# Nanobody design against a Helitron helicase-like domain-containing protein

The target is the Helitron helicase-like domain-containing protein of Araneus ventricosus, or possibly one domain of it.

Target sequence: MQGFLEGDQHWYDTLNETIQTRAPFQLRLLFATICGFGKVNNIPELWFRYKDALSEDFVRQYSEDSGPQYALAEIEEFLKYYNSNS

Starting nanobody, numbered sequentially along the chain: QVQLQESGGGLVQAGGSLRLSCAASGSTSSILYVGWYRQAPGKEREQVAGIARFGRTEYADSVKGRFTISRDNDTVYLQMNSLKPEDTAVYYCAALTLDPGSPSLFAEYWGQGTQVTVSS

All structures and binding effects described here are computed predictions, not measurements.

Round 1. Y33→K + L96→H. In the starting binder, which is the first working design, Y33 of CDR1 rests on target F25, Q26 and L29, and L96 of CDR3 on target L30. The variant is predicted to bind far worse and is dropped. It has no reliable placement on the target, possibly because both swaps bring charged or polar groups to a largely hydrophobic surface.

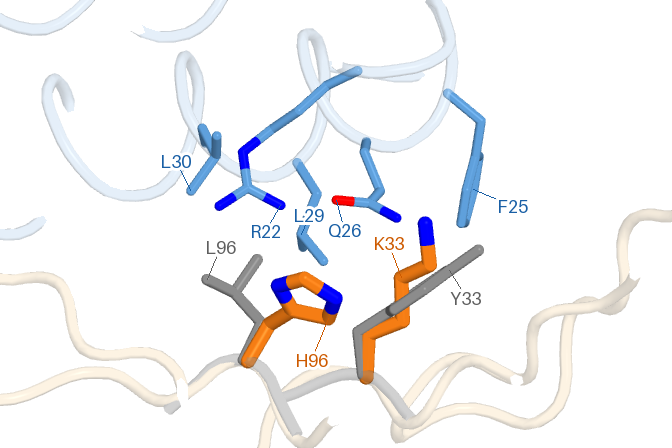
Y33→K + L96→H overlaid on the earlier pose near target F25, Q26, L29 and L30, with old side chains gray, new ones orange and target residues blue. In every panel, a dashed line is a polar contact in that particular model; the text follows the consensus of the predictions, so the two can differ.

Round 2. Y33→H + F54→L. Binder Y33 covers target F25, Q26 and L29, while F54 in CDR2 lies against target F78 and Y81. Predicted binding is much worse, so the working design stays. No dependable pose emerges. Histidine may be too small and polar for the patch under position 33, though the leucine could also contribute.

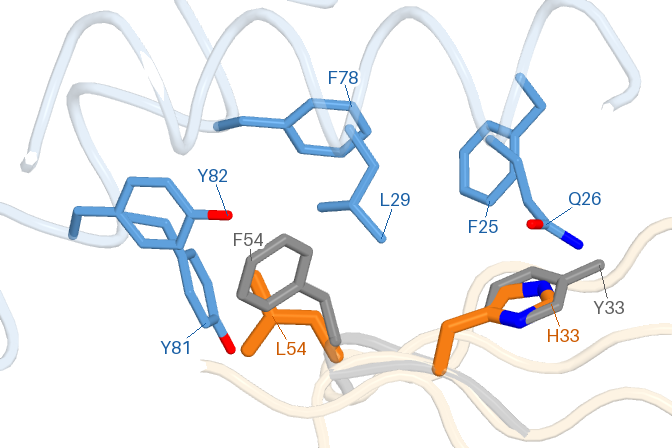
Y33→H + F54→L overlaid on the earlier pose, with target F25, Q26, L29, F78 and Y81.

Round 3. A52→R + S104→V. A52 in the binder's CDR2 sits against target F25, and S104 in CDR3 only grazes target H10, W11 and T14. This pair is predicted to bind far worse and is discarded. Its contacts are uncertain, but a long, charged arginine plausibly does not fit where a methyl group meets an aromatic ring.

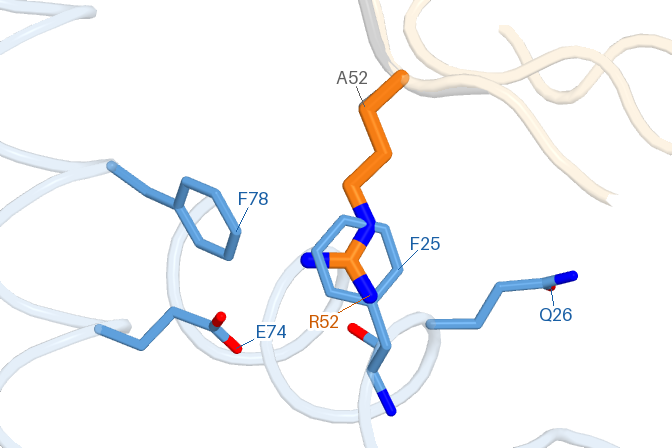
A52→R overlaid on the earlier pose, with target F25, Q26, E74 and F78.

Round 4. A52→V + S104→T. The same binder positions, one against target F25 and the other skimming target H10, W11 and T14, take small branched side chains. Again the variant is predicted to bind much worse, and it is dropped. No clear binding arrangement appears. Even valine may crowd position 52, although its effect cannot be separated from the threonine's.

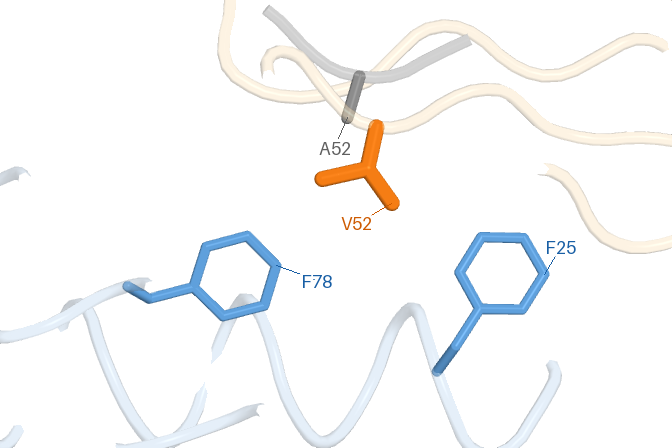
A52→V beside target F25 and F78.

Round 5. L96→W + L98→Y + P103→H. In the binder's CDR3, L96 touches target L30, L98 touches target F37, and the P103 backbone hydrogen-bonds to target H10. With these swaps the nanobody is predicted to bind far worse, and none is kept. Its position on the target is unresolved. Adding this much ring bulk while removing a proline may reshape the loop.

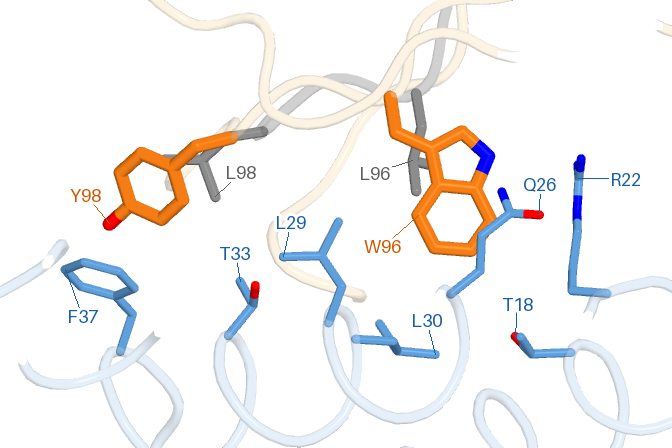
L96→W + L98→Y among target R22, Q26, L30, T33 and F37.

Round 6. F54→W + L96→V. Binder F54 leans on target F78 and Y81, and binder L96 on target L30. The result is predicted to bind much worse, leaving the working design as it is. There is no trustworthy pose to explain why. Tryptophan could be too large beside the target's rings, or valine too short to fill the leucine's space.

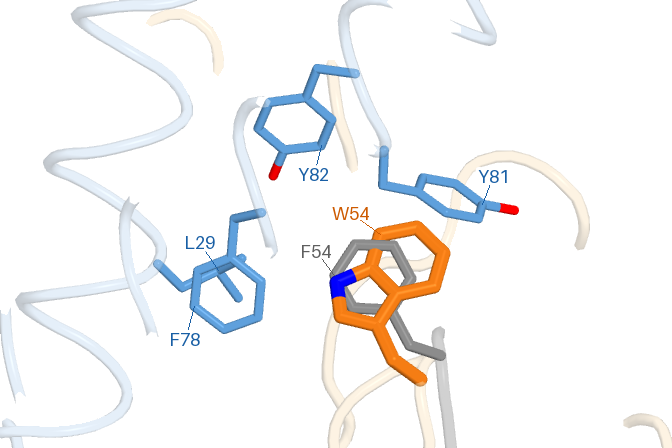
F54→W with target L29, F78, Y81 and Y82.

Round 7. L32→N + P103→R. L32 in the binder's CDR1 lightly brushes target L29, T33 and Y82, and the P103 backbone bonds to target H10. The variant is predicted to bind worse, by less than the earlier ones, and is set aside. Its placement is also uncertain. Losing either a hydrophobic edge residue or the proline's stiffness might account for the decline.

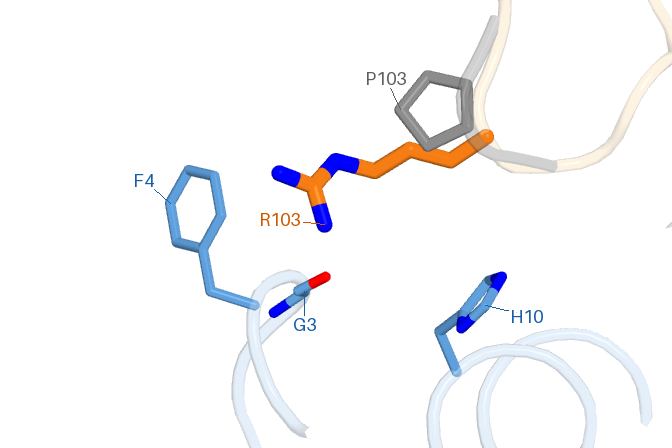
P103→R near target G3, F4 and H10.

Round 8. L32→F + L96→M. Binder L32 lies at the fringe of target L29, T33 and Y82, while binder L96 meets target L30. Although both replacements are hydrophobic, the pair is predicted to bind far worse and is dropped. No reliable contacts are available, but the result suggests that shape matters as well as hydrophobicity in at least one of these places.

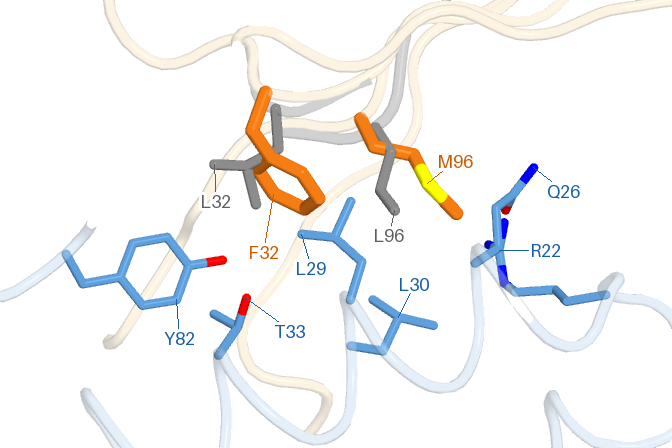
L32→F + L96→M overlaid on the earlier pose, with target L29, L30, T33 and Y82.

Round 9. Y33→F + F54→L + E58→Q. Binder Y33 contacts target F25, Q26 and L29; in CDR2, F54 contacts target F78 and Y81, and E58 contacts target F25. The prediction is for much worse binding, and the working design stands. The variant finds no convincing pose. F54→L is shared with round 2, which casts some suspicion on it, but losing the charge at position 58 could also matter.

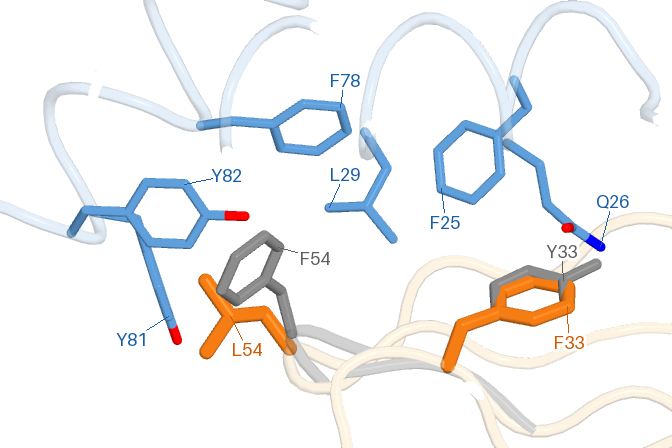
Y33→F + F54→L overlaid on the earlier pose, with target F25, Q26, L29, F78 and Y81.

Round 10. F54→N + E58→D. The binder's F54 lies on target F78 and Y81, and its E58 on target F25. This variant is predicted to bind far better and becomes the working design. N54 and D58 keep those same partners, and binder A52 now also reaches target F78. Shorter side chains may let CDR2 settle closer to the target's aromatic rings while preserving the negative charge at 58. Neither swap can be credited alone.

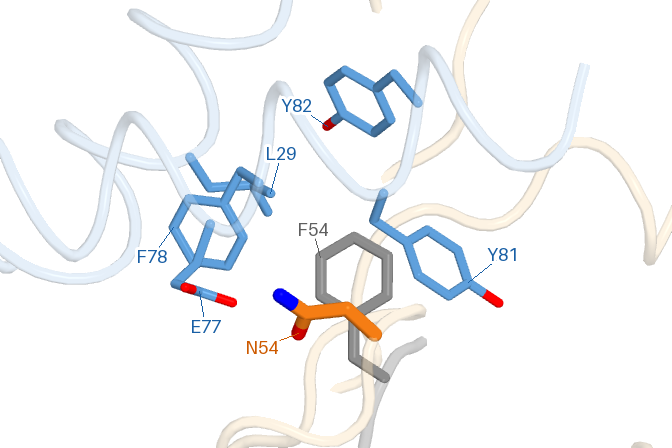
F54→N with target E77, F78, Y81 and Y82.

Round 11. L98→F + F106→E. In the working design's CDR3, L98 touches target F37 and F106 touches target L30. The swaps make predicted binding far worse and are not kept. F98 shifts onto target W11, L30, T33 and I34, and E106 forms a salt bridge with target R22. Binder L96 trades target L30 for R22, binder L32 trades target Y82 for L29, and binder Y33 loses a hydrogen bond to target Q26. The new salt bridge apparently cannot make up for the rearranged hydrophobic packing.

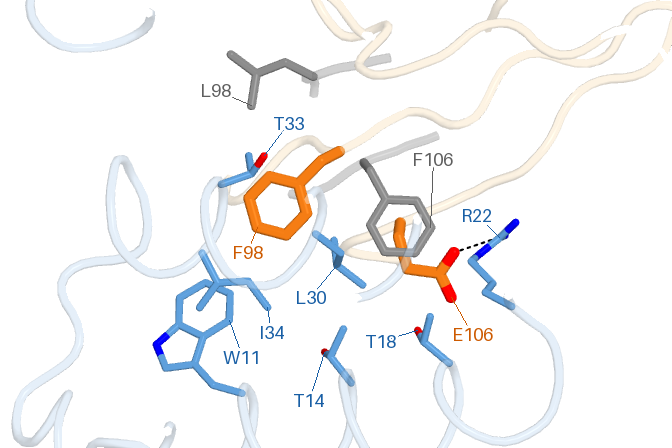
L98→F + F106→E among target W11, R22, L30, T33 and I34.

Round 12. Y33→F + P100→Y + E108→D. Binder Y33 lies over target F25, Q26 and L29 and hydrogen-bonds to that Q26. In CDR3, P100 has no consistent partner and E108 forms a salt bridge with target R22. The combination is predicted to bind better and is carried forward. F33 keeps the packing without the hydrogen bond, while framework Q47 now bonds to target Q26. Y100 reaches target F37, and D108 retains the salt bridge. The added aromatic contact is a plausible source of the gain, though it is not tested alone.

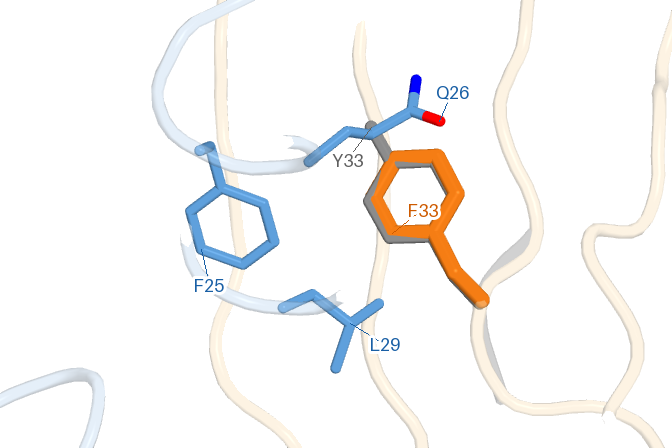
Y33→F against target F25, Q26 and L29.

Round 13. P103→G + D108→E. Binder P103 now only skims target H10 and W11, and binder D108 pairs with target R22. The variant is predicted to bind worse, so P103 and D108 stay. G103 remains marginal to the interface and E108 keeps the salt bridge, but binder L32 loses its contact with target Y82. These small differences explain little. Glycine may loosen the loop, or the shorter acid may suit position 108 better.

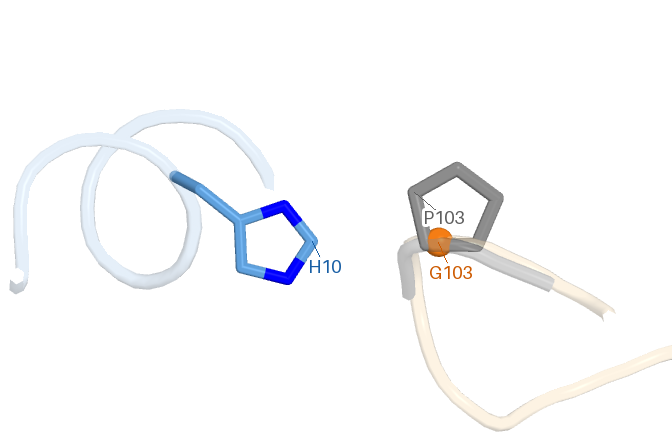
P103→G beside target H10.

Round 14. F33→S + A52→R. Both binder residues touch target F25, and F33 also covers target Q26 and L29. Binding is predicted to be far worse, and the pair is discarded. The complex cannot be modelled with confidence. Serine probably leaves the hydrophobic patch uncovered, and arginine may crowd position 52, as suspected in round 3.

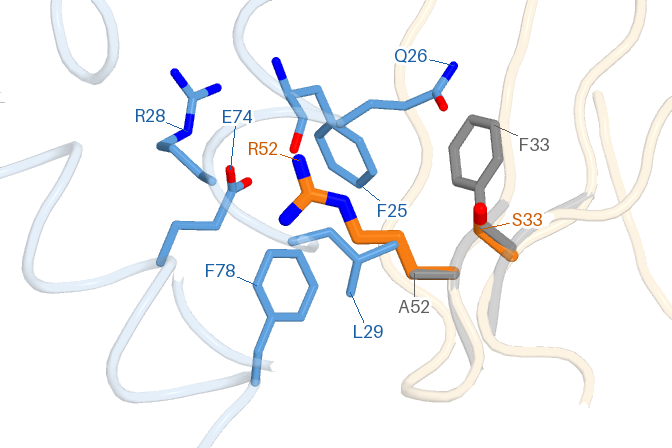
F33→S + A52→R overlaid on the earlier pose, with target F25, Q26, R28, L29 and F78.

Round 15. T57→D + F106→E. T57 in the binder's CDR2 makes glancing contact with target F25, while binder F106 rests on target T14 and L30. With both acids in place the nanobody is predicted to bind much worse, and neither is kept. No dependable pose results. F106→E also appears in round 11, which suggests, without isolating it, that a carboxylate is a poor substitute for the ring beside target L30.

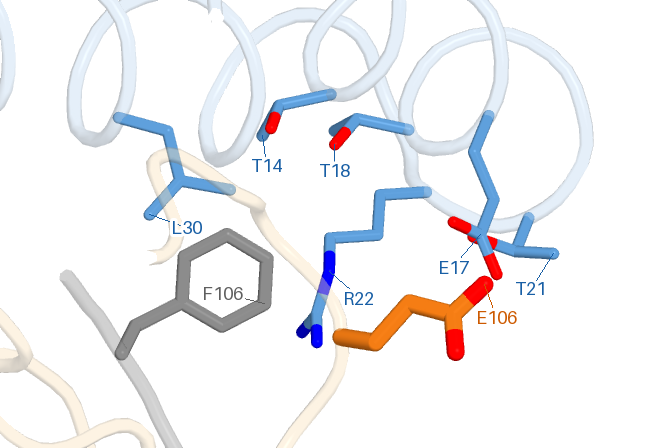
F106→E overlaid on the earlier pose, with target T14, E17, T18, R22 and L30.

Round 16. R53→G + L96→I. R53 in the binder's CDR2 lies along target Y81, and binder L96 touches target L30. The pair is predicted to bind better and joins the working design. G53 hydrogen-bonds to target Y81 through its backbone, and I96 sits against target Q26. Isoleucine keeps leucine's size and hydrophobicity with different branching, which may fit this site more closely, while position 53 seems able to do without a side chain.

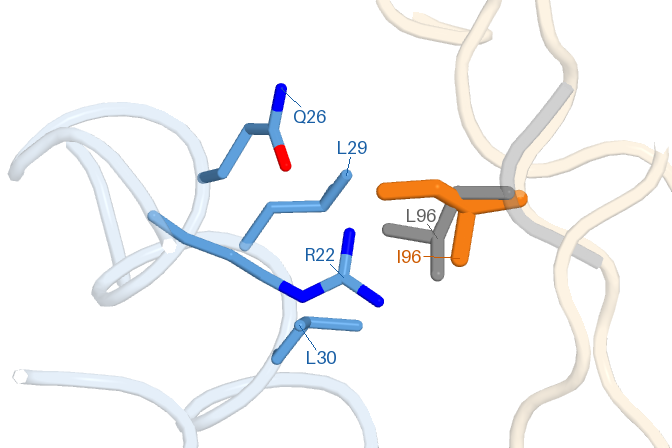
L96→I with target R22, Q26, L29 and L30.

Round 17. G53→R + S104→R. The backbone of binder G53 bonds to target Y81, and binder S104 is just within reach of target W11, T14 and I34. The variant is predicted to bind about as well, and the working design is unchanged. R53 keeps the backbone bond and also lies against target Y81. R104 contacts target T14 but comes close to the like charge of target R22, so added packing and repulsion may cancel. That arginine can return at 53 hints that I96 mattered more in round 16, although the swap at 104 clouds the comparison.

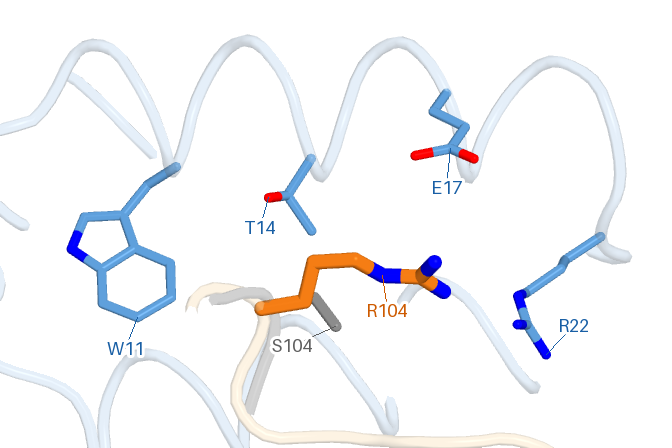
S104→R near target W11, T14, E17 and R22.

The best design overall is the working design from round 16. It carries Y33→F + R53→G + F54→N + E58→D + L96→I + P100→Y + E108→D and is predicted to bind far better than the starting nanobody, with a confidently modelled interface.

Final sequence: QVQLQESGGGLVQAGGSLRLSCAASGSTSSILFVGWYRQAPGKEREQVAGIAGNGRTDYADSVKGRFTISRDNDTVYLQMNSLKPEDTAVYYCAAITLDYGSPSLFADYWGQGTQVTVSS

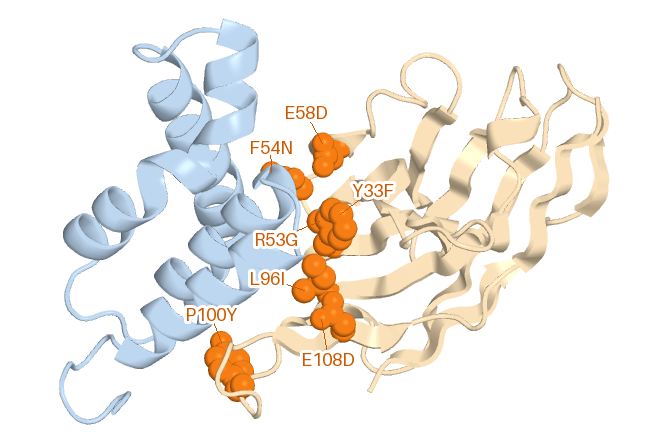
The whole final complex, with the target pale blue, the binder pale orange and side chains that differ from the start as orange spheres.

The predictions favor a binder that covers the target's hydrophobic helical surface with closely fitted side chains. Because swaps always come in combination, the preference at each position is an inference. In CDR1, a phenyl ring at 33 suits target F25, Q26 and L29, and leucine at 32 meets target T33 and Y82. Framework Y37 and Q47 supply hydrogen bonds to target Q26.

In CDR2, the predictions favor compact residues against target F25, F78 and Y81: alanine at 52, asparagine at 54 and aspartate at 58. Position 53 bonds to target Y81 through its backbone as either glycine or arginine. Binder R56, never varied, forms salt bridges with target E74 and E77.

In CDR3, the favored contacts are mostly hydrophobic: I96 on target Q26, L98 and Y100 on target F37, L105 on target W11 and F37, and F106 on target R22 and L30. An acid at 108 pairs with target R22.

The binder changes to avoid are those seen only in variants predicted to bind worse. Chief among them are lysine, histidine or serine at 33, valine or arginine at 52, leucine or tryptophan at 54, the residues tried at 96 other than leucine and isoleucine, aromatic rings at 98, replacement of L32 or P103, and glutamate at 106.